Designing a nanobody against the helical face of acylphosphatase

Our target is acylphosphatase, a small enzyme that hydrolyses acyl phosphates, and the chemical problem is a mixed surface. The site is mostly helical. One stretch offers V26, K29 and L30; another runs from K52 to M64 and carries E53, L54, G56, Q57, E60, H61 and R63. Near the edge sit W78, on a strand, and the loop residues M1 and A69. Greasy patches are small and lie right beside charges of both signs, so a binder has to bury leucines and satisfy carboxylates at the same time.

Target, acylphosphatase: MEKAWAHLFIKGRVQGVFFRAFTRNVAVKLGLNGWVKNLYDGSVEAVFEGDKELIGQAIEHCRMGPPGAYVDDIEVTWEGYSGRERGFEVRY

The binder is a nanobody, a single antibody domain that reads its target mainly through three loops, CDR1, CDR2 and CDR3. Its residues are numbered straight along the chain, not by an antibody scheme.

Starting nanobody: EVQLAESGGGLVEPGGSLRLSCAASGRTISNLILGWGRQAPGKQRELVATITSKGDTLYVDSVKGRFTISRDNAKNTVYLQMNSLKPEDTAVYYCNAVYIGSGTYYSSSWGQGTQVTVSS

Modelled complex:
Amino acid sequence: MEKAWAHLFIKGRVQGVFFRAFTRNVAVKLGLNGWVKNLYDGSVEAVFEGDKELIGQAIEHCRMGPPGAYVDDIEVTWEGYSGRERGFEVRY
Amino acid sequence: EVQLAESGGGLVEPGGSLRLSCAASGRTISNLILGWGRQAPGKQRELVATITSKGDTLYVDSVKGRFTISRDNAKNTVYLQMNSLKPEDTAVYYCNAVYIGSGTYYSSSWGQGTQVTVSS
Repeated sequence: MEKAWAHLFIKGRVQGVFFRAFTRNVAVKLGLNGWVKNLYDGSVEAVFEGDKELIGQAIEHCRMGPPGAYVDDIEVTWEGYSGRERGFEVRY
Repeated sequence: EVQLAESGGGLVEPGGSLRLSCAASGRTISNLILGWGRQAPGKQRELVATITSKGDTLYVDSVKGRFTISRDNAKNTVYLQMNSLKPEDTAVYYCNAVYIGSGTYYSSSWGQGTQVTVSS
């Protein structure tokens, strides 16, 4: 089972639409560690750590987003698993 | 590059069932994440179900318990069994395939869609 760390920048109409709560829910359902936060430029930043395929699954759900969101683009950077992330949290 | 062709859509009464199929060509699906999305008139496309290469499934709440995604790697095909259909399930349904390569390589493909209409 291949584990990974993925860093996302999610752009579009993604703030003020419950995107962070949506992302945490997906991550918790899939057993992924990491975090999600809003950035001052209007984008959402997220990290997923865990099984690489489950991370891919989470990314696809984020690409659609919750009702009311409109995702223009997701920049994804994959790195090796470090085990640094603990649980999944919404950061402010 | 993978090409995806959906079939099995149609008109069905509320409470009915349909099984959608998505035939893949151009590459095997054995190492792909597969999914189904849908787009209702005047709405944005939403993802309804995904399945990993190892069979891990995730469903959105509105279809959980009613829809089942499955894959048949030998036939290079992914399915969506839709039971207890409701009028709000009316949409064009699209098949999705995702490849995660080494490094930062990542690609996603969608099919052309198949219409599902649920009306009394």

A caution before we begin: every structure here, and every rise or fall in binding, is computed by a prediction model and not measured. We change one residue at a time, always on the best design so far, which I call the baseline. As each mutation appears, try to guess how it fares.

The first design is K54H, in CDR2. In the baseline, the binder's K54 forms salt bridges with the target's D51 and E53, so we are trading a full positive charge for a ring that is mostly neutral. Predicted affinity holds about level, and the baseline stays as it is. H54 makes only slight contact with M1 and E53. The inference is that the model puts little weight on this salt bridge, however good it looks on paper.

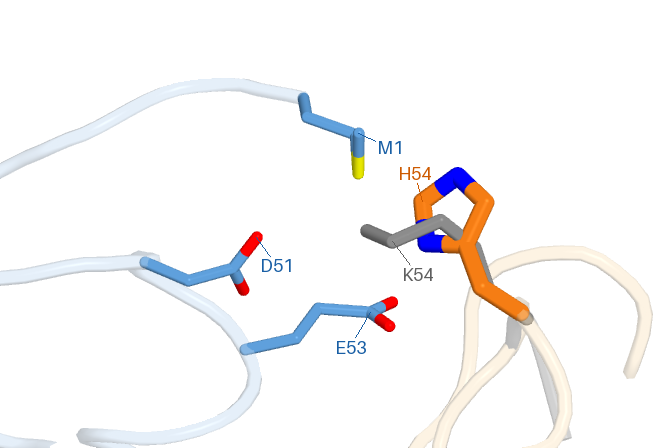
The K54H mutation near target residues M1, D51 and E53, with the old side chain in gray, the new one in orange and the target in blue. The close-ups each come from a single predicted structure, whose polar contacts are dashed; the text follows the consensus of the predictions, so the two can differ.

Next door is S53H. Baseline S53 meets the target's E53 twice, through a hydrogen bond from its own backbone and another from its side chain. Histidine is also polar, but much larger. Here predicted affinity falls by a large margin, and the mutation is dropped. The model no longer settles on a reliable placement for H53, so there are no new contacts to read. A likely reason is size: the spot that holds a serine may not hold a ring.

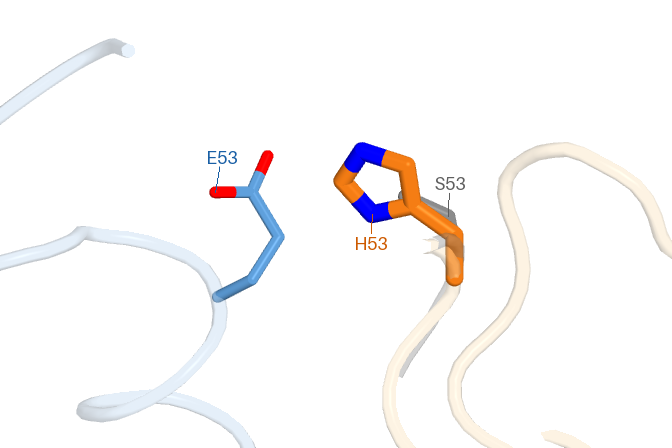
The S53H mutation beside target residue E53.

Now T52H, one position back in CDR2. T52 lies against E53 and Q57 of the target, a small side chain on a polar patch. With histidine there, we see another large drop in predicted affinity, and the baseline is kept. Again the model gives no trustworthy position for the new residue. Bulk is the plain suspect, though without a settled structure that remains a guess.

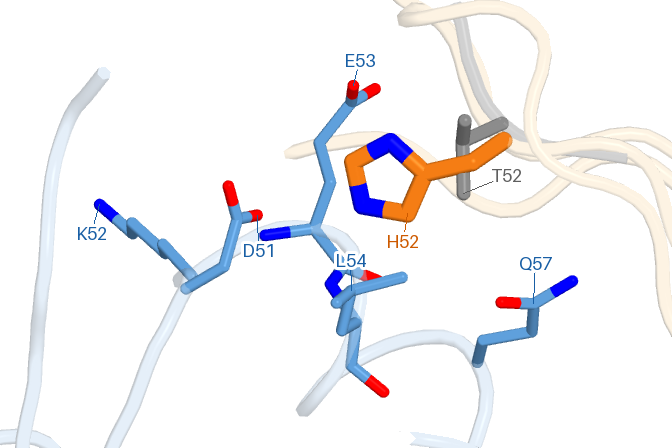
The T52H mutation, laid onto the earlier design's pose, with target residues D51, K52, E53, L54 and Q57.

We move to CDR1 for N31G. N31 sits at the margin, with only a slight touch on the target's E53, and glycine removes its side chain altogether. Predicted affinity rises, a plain gain, and N31G is carried forward into the baseline. G31 has no lasting contact with the target, so the contacts do not explain the improvement. Glycine does give a loop more freedom, but nothing here shows that this is the cause.

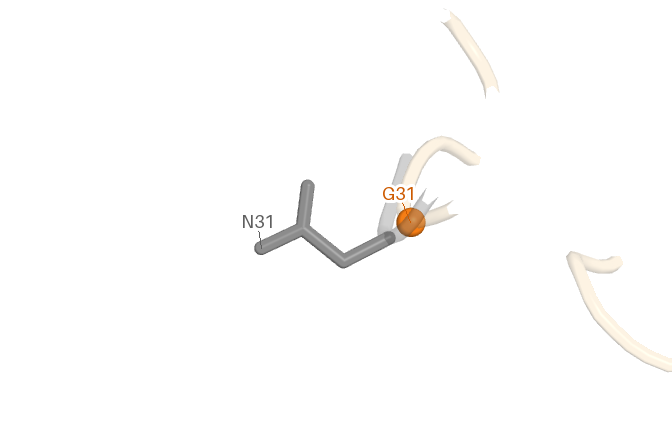
The N31G mutation, at a position with no target residue close enough to be drawn.

With G31 in place, we try T104G in CDR3. T104 just grazes V76 and W78 on the target. Does losing so small a side chain matter? The model expects that it does: predicted affinity falls, and the baseline stands. G104 still grazes W78, while I100 now rests on K52 and Y106 on I59. The losses are at T50 in CDR2, which gives up its backbone hydrogen bond to Q57 and both its hydrogen bond to H61 and its packing there. Perhaps the more flexible glycine lets the CDR3 loop shift, and the rest of the interface shifts with it.

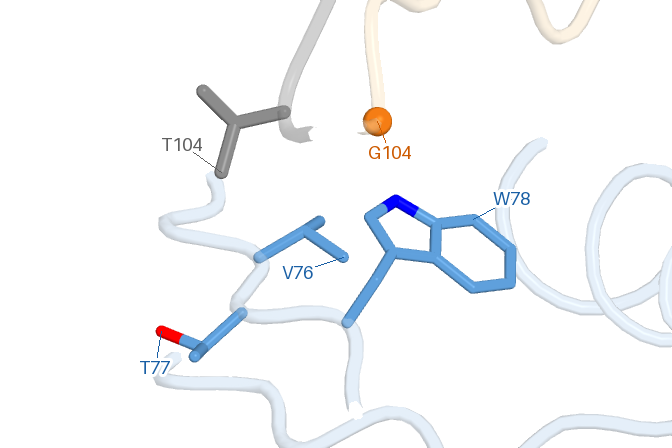
The T104G mutation near target residues V76, T77 and W78.

Back to position 53, this time with S53V. Recall that serine bonds to the target's E53 through both backbone and side chain. Valine is closer to serine in size than histidine is, but it has no polar group. The result is a steep fall in predicted affinity, and we keep serine. V53 retains the backbone hydrogen bond and lies against E53, and S108 gains a hydrogen bond to E60, while Y106 loses its packing on R63. What valine cannot replace is the side-chain hydrogen bond, and an oily group facing a carboxylate is probably a poor exchange.

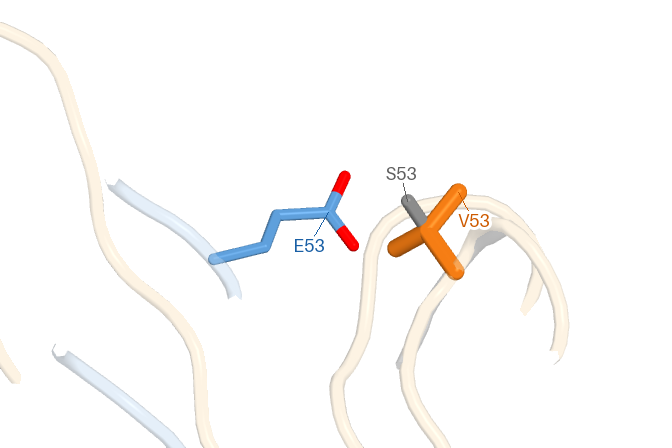
The S53V mutation beside target residue E53.

D56T is also in CDR2. D56 packs against the target's L54, and its backbone hydrogen-bonds to Q57. The mutation swaps a negative charge for a small neutral side chain that carries both a hydroxyl and a methyl. Predicted affinity climbs sharply, and T56 joins G31 in the baseline. Yet the listed contacts of residue 56 are the same as before: packing on L54, backbone bond to Q57. The one new feature elsewhere is the binder's K64 coming close to the target's K29, two like charges that should, if anything, repel. The likelier reason is that a neutral side chain with a methyl suits a leucine neighbor better than a charged carboxylate does.

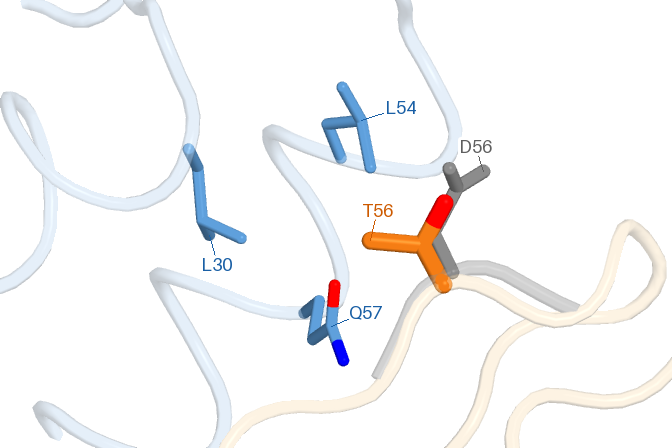
The D56T mutation near target residues L30, L54 and Q57.

We return to position 31 with G31R. The glycine only brushes E53 in the current baseline, and arginine brings a long, positively charged side chain within possible reach of that acid. Predicted affinity is essentially unchanged, so glycine stays. R31 finds no lasting partner on the target. Since arginine does about as well as glycine, the earlier gain may owe more to losing the asparagine than to having the smallest residue, though the contacts do not say why.

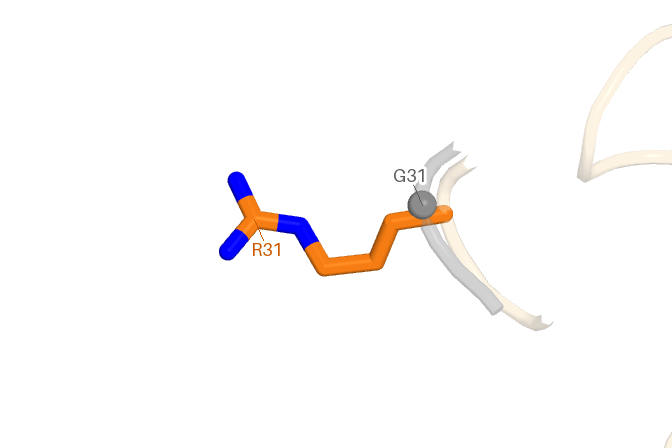
The G31R mutation, with no target residue close enough to be drawn.

Consider I51R, in CDR2. I51 makes only slight contact with the target's Q57, so it hardly looks like a pillar of the interface. Arginine replaces a greasy side chain with a long charged one. The model predicts weaker binding, and I51 is retained. R51 still just touches Q57, and K64 moves away from K29, which ought to be a relief. The direct contacts therefore don't account for the drop; one possible reason is that a charge is unwelcome where isoleucine's oily side chain sat.

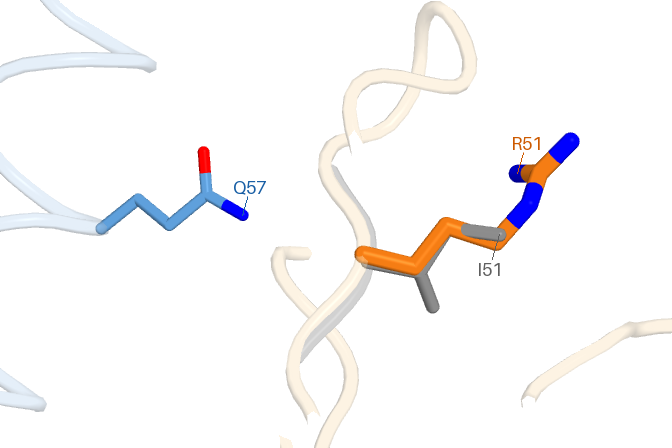
The I51R mutation near target residue Q57.

In CDR3 we test Y106E. The baseline's Y106 does a good deal of work: it hydrogen-bonds to both E60 and R63 of the target and packs against both. Glutamate could in principle pair with R63, but it would also face E60. Predicted affinity goes down, and tyrosine keeps its place. E106 holds no steady contact with the target at all. Repulsion between two negative charges, E106 and E60, is a reasonable explanation.

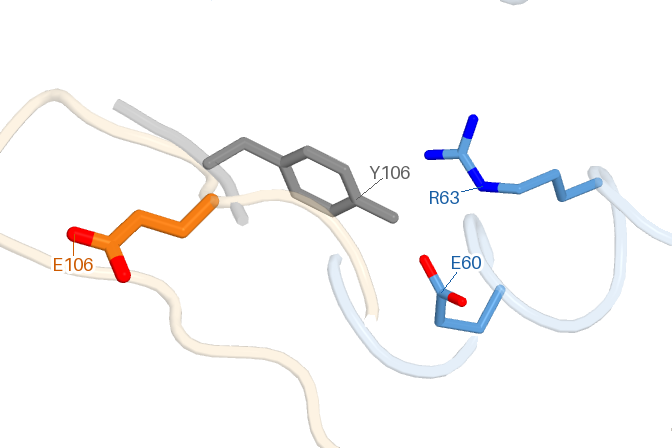
The Y106E mutation near target residues E60 and R63.

Now for the greasy heart of the site, and L58M. L58, at the end of CDR2, packs on V26, K29, L30 and H61 of the target. Methionine is hydrophobic too, and similar in size, but more flexible. It still costs something: predicted affinity falls, and leucine remains. M58 reaches the same four residues, so the contact list cannot tell the two apart. Pinning down a floppier side chain may carry a price that the list does not show.

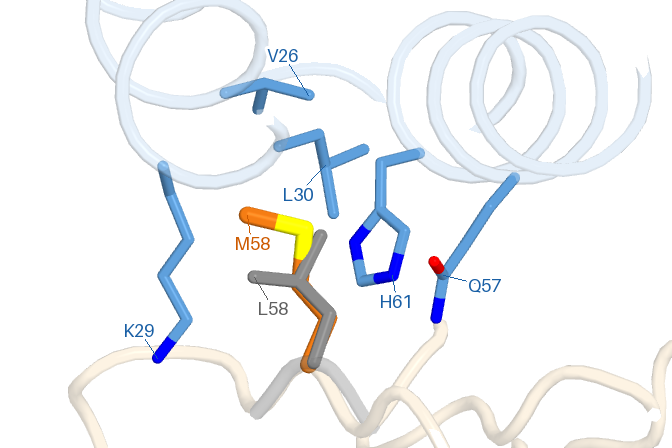
The L58M mutation near target residues V26, K29, L30, Q57 and H61.

I33F takes us to CDR1, where I33 packs on the target's E53 and G56. Phenylalanine keeps the position hydrophobic but adds a broad aromatic ring. The model marks it down heavily, with a large loss of predicted affinity, and the baseline is untouched. F33 packs on G56 and Q57, no longer on E53. The ring is probably too big for a place that isoleucine fills.

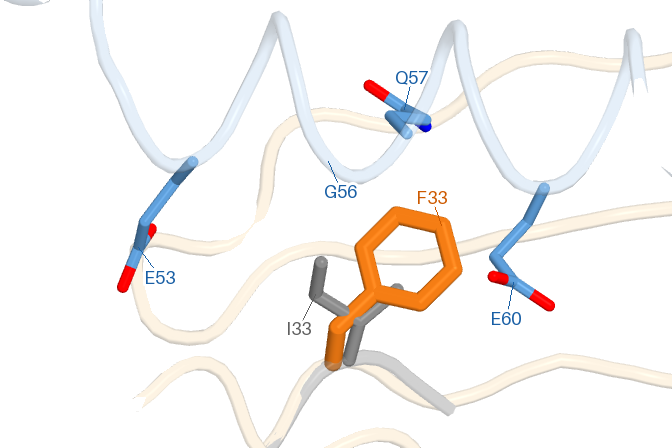
The I33F mutation near target residues E53, G56, Q57 and E60.

Position 58 comes up again with L58T. The baseline leucine still covers V26, K29, L30 and H61, and threonine is both shorter and more polar. Predicted affinity drops severely, so L58 is kept. T58 touches only L30. Around it, I33 trades G56 for Q57, and T50 loses its hydrogen bond and its packing on H61. The side chain of Q44 does pick up hydrogen bonds to the backbone of M64 and P66, but these evidently don't compensate. The simplest inference is lost hydrophobic surface.

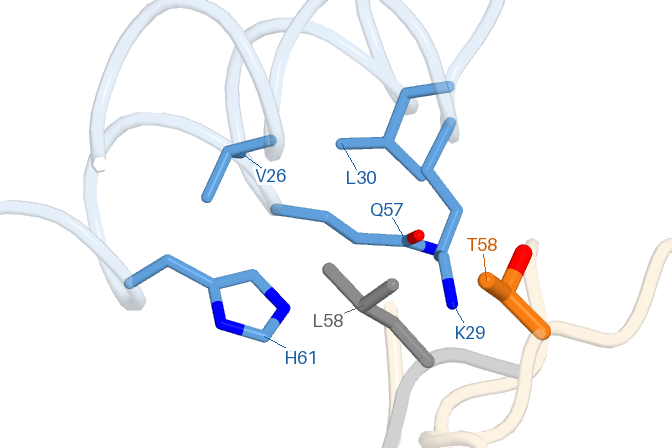
The L58T mutation near target residues V26, K29, L30, Q57 and H61.

So would L58I do better? Isoleucine has the same atoms as leucine and the same oily character; only the branching differs. The same four target residues are at stake. Once more predicted affinity falls a long way, and the baseline holds. I58 packs on L30 alone, although I100 gains contact with K52. It seems that shape matters here as well as greasiness, and that a side chain branched close to the backbone does not cover this patch.

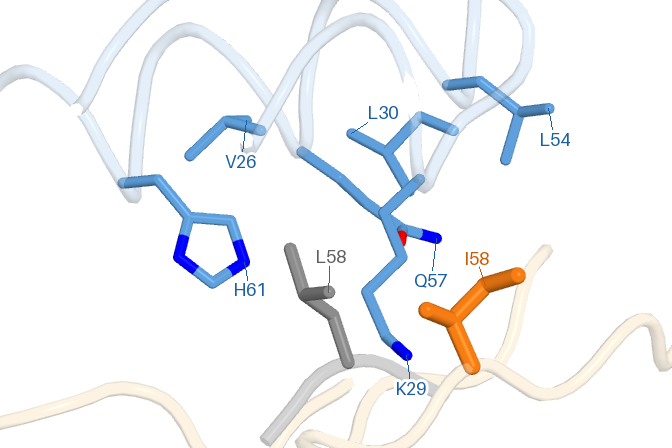
The L58I mutation near target residues V26, K29, L30, L54, Q57 and H61.

V98N is in CDR3. V98 packs on the target's E60, and asparagine offers a polar amide of similar size, which might seem better company for an acid. The model disagrees: predicted affinity is lower, and valine stays. N98 still packs on E60, with no hydrogen bond to show for its polarity. Perhaps the amide gives up hydrophobic surface and gains no partner in return.

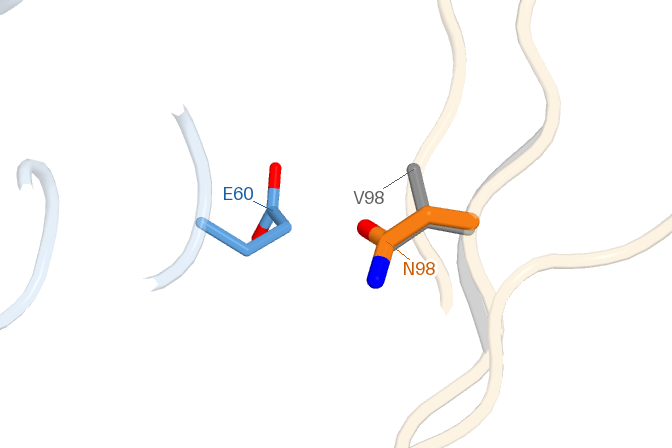
The V98N mutation beside target residue E60.

Then T57I, in CDR2. T57 has a slight contact with the target's Q57, and isoleucine makes the position larger and oilier. Predicted affinity barely moves, and the baseline is left alone. I57 meets Q57 just as lightly, and I100 now packs on K52. A side chain with so little contact probably has little say.

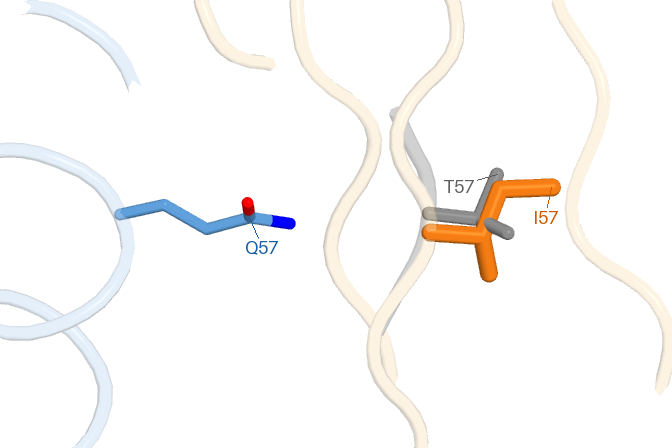
The T57I mutation near target residue Q57.

I100L is another subtle swap, this time in CDR3. I100 packs on G56 and W78 of the target, and leucine carries the same bulk, branched differently. No real change in predicted affinity follows, so isoleucine is kept. L100 makes only light contact with K52, E53 and G56, and its packing on W78 is gone. Similar size and greasiness may be enough at this position, in contrast to position 58.

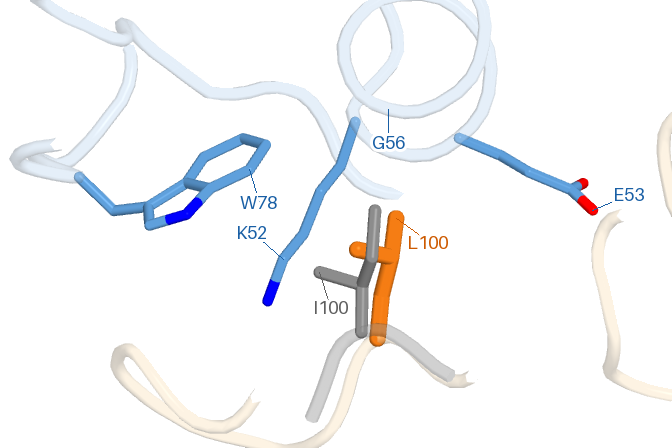
The I100L mutation near target residues K52, E53, G56 and W78.

N96K sits at the start of CDR3. N96 lightly touches the target's E60, and lysine would bring a positive charge toward that negative one. It sounds attractive, but predicted affinity plunges, and N96 remains. The model finds no dependable position for K96, so no salt bridge can be claimed. A long charged side chain may simply not fit where the shorter asparagine does, but the contacts cannot confirm it.

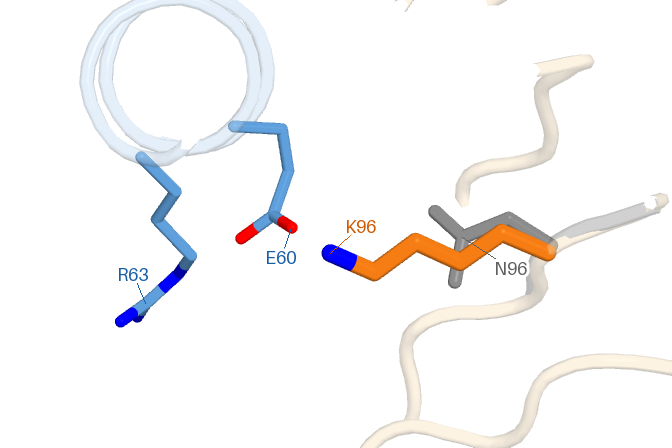
The N96K mutation, laid onto the earlier design's pose, with target residues E60 and R63.

That closes the series. The best design overall is the starting nanobody with two mutations, N31G and D56T, and its predicted affinity is far above the start's.

Best design: EVQLAESGGGLVEPGGSLRLSCAASGRTISGLILGWGRQAPGKQRELVATITSKGTTLYVDSVKGRFTISRDNAKNTVYLQMNSLKPEDTAVYYCNAVYIGSGTYYSSSWGQGTQVTVSS

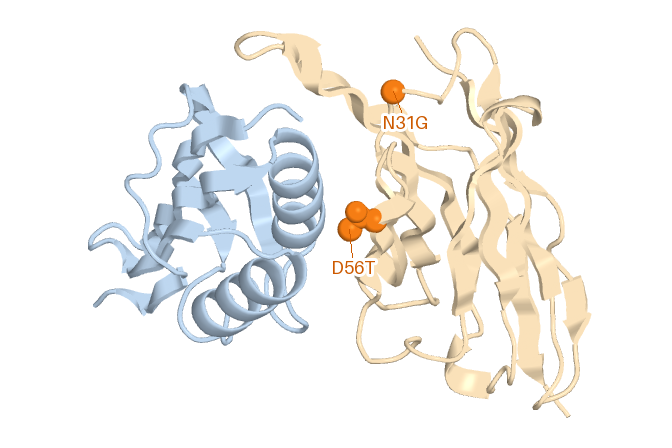
The whole final complex, with the target in pale blue, the binder in pale orange and the side chains that differ from the start as orange spheres.

What, then, does this target want from a binder? The predictions favor a leucine at position 58, lying over V26, K29, L30 and H61; methionine costs something, and threonine and isoleucine cost far more. They favor isoleucine at 33, against E53 and G56, and not a large aromatic ring.

Facing E53, they favor something small and polar: serine at 53, where both histidine and valine do badly, and threonine at 52, where only histidine was tried. At 56, beside L54, neutral threonine is strongly preferred to charged aspartate. In CDR3, tyrosine at 106 suits E60 and R63 where glutamate does not, valine at 98 is preferred to asparagine, and asparagine at 96 is much preferred to lysine. Threonine at 104 and isoleucine at 51 also seem worth keeping, despite their slight contacts.

Other positions are forgiving. Lysine or histidine serves at 54, threonine or isoleucine at 57, isoleucine or leucine at 100. At 31, glycine and arginine come out level, and glycine is favored over asparagine for reasons the contacts leave open. Several other contacts in the best design were never tested by mutation: R45 and L47 around M64, T50 with Q57 and H61, the backbone of G101 with K52, and the salt bridge from D61 to K29. They look sensible to preserve, but their worth is unproven.

As for what to avoid, the predictions speak against bulk beside E53 and G56, a negative charge facing E60, and polar or differently branched replacements for the leucine at 58. They also warn against assuming that a new charge will find its partner: neither the arginine at 31 nor the lysine at 96 gains a salt bridge here.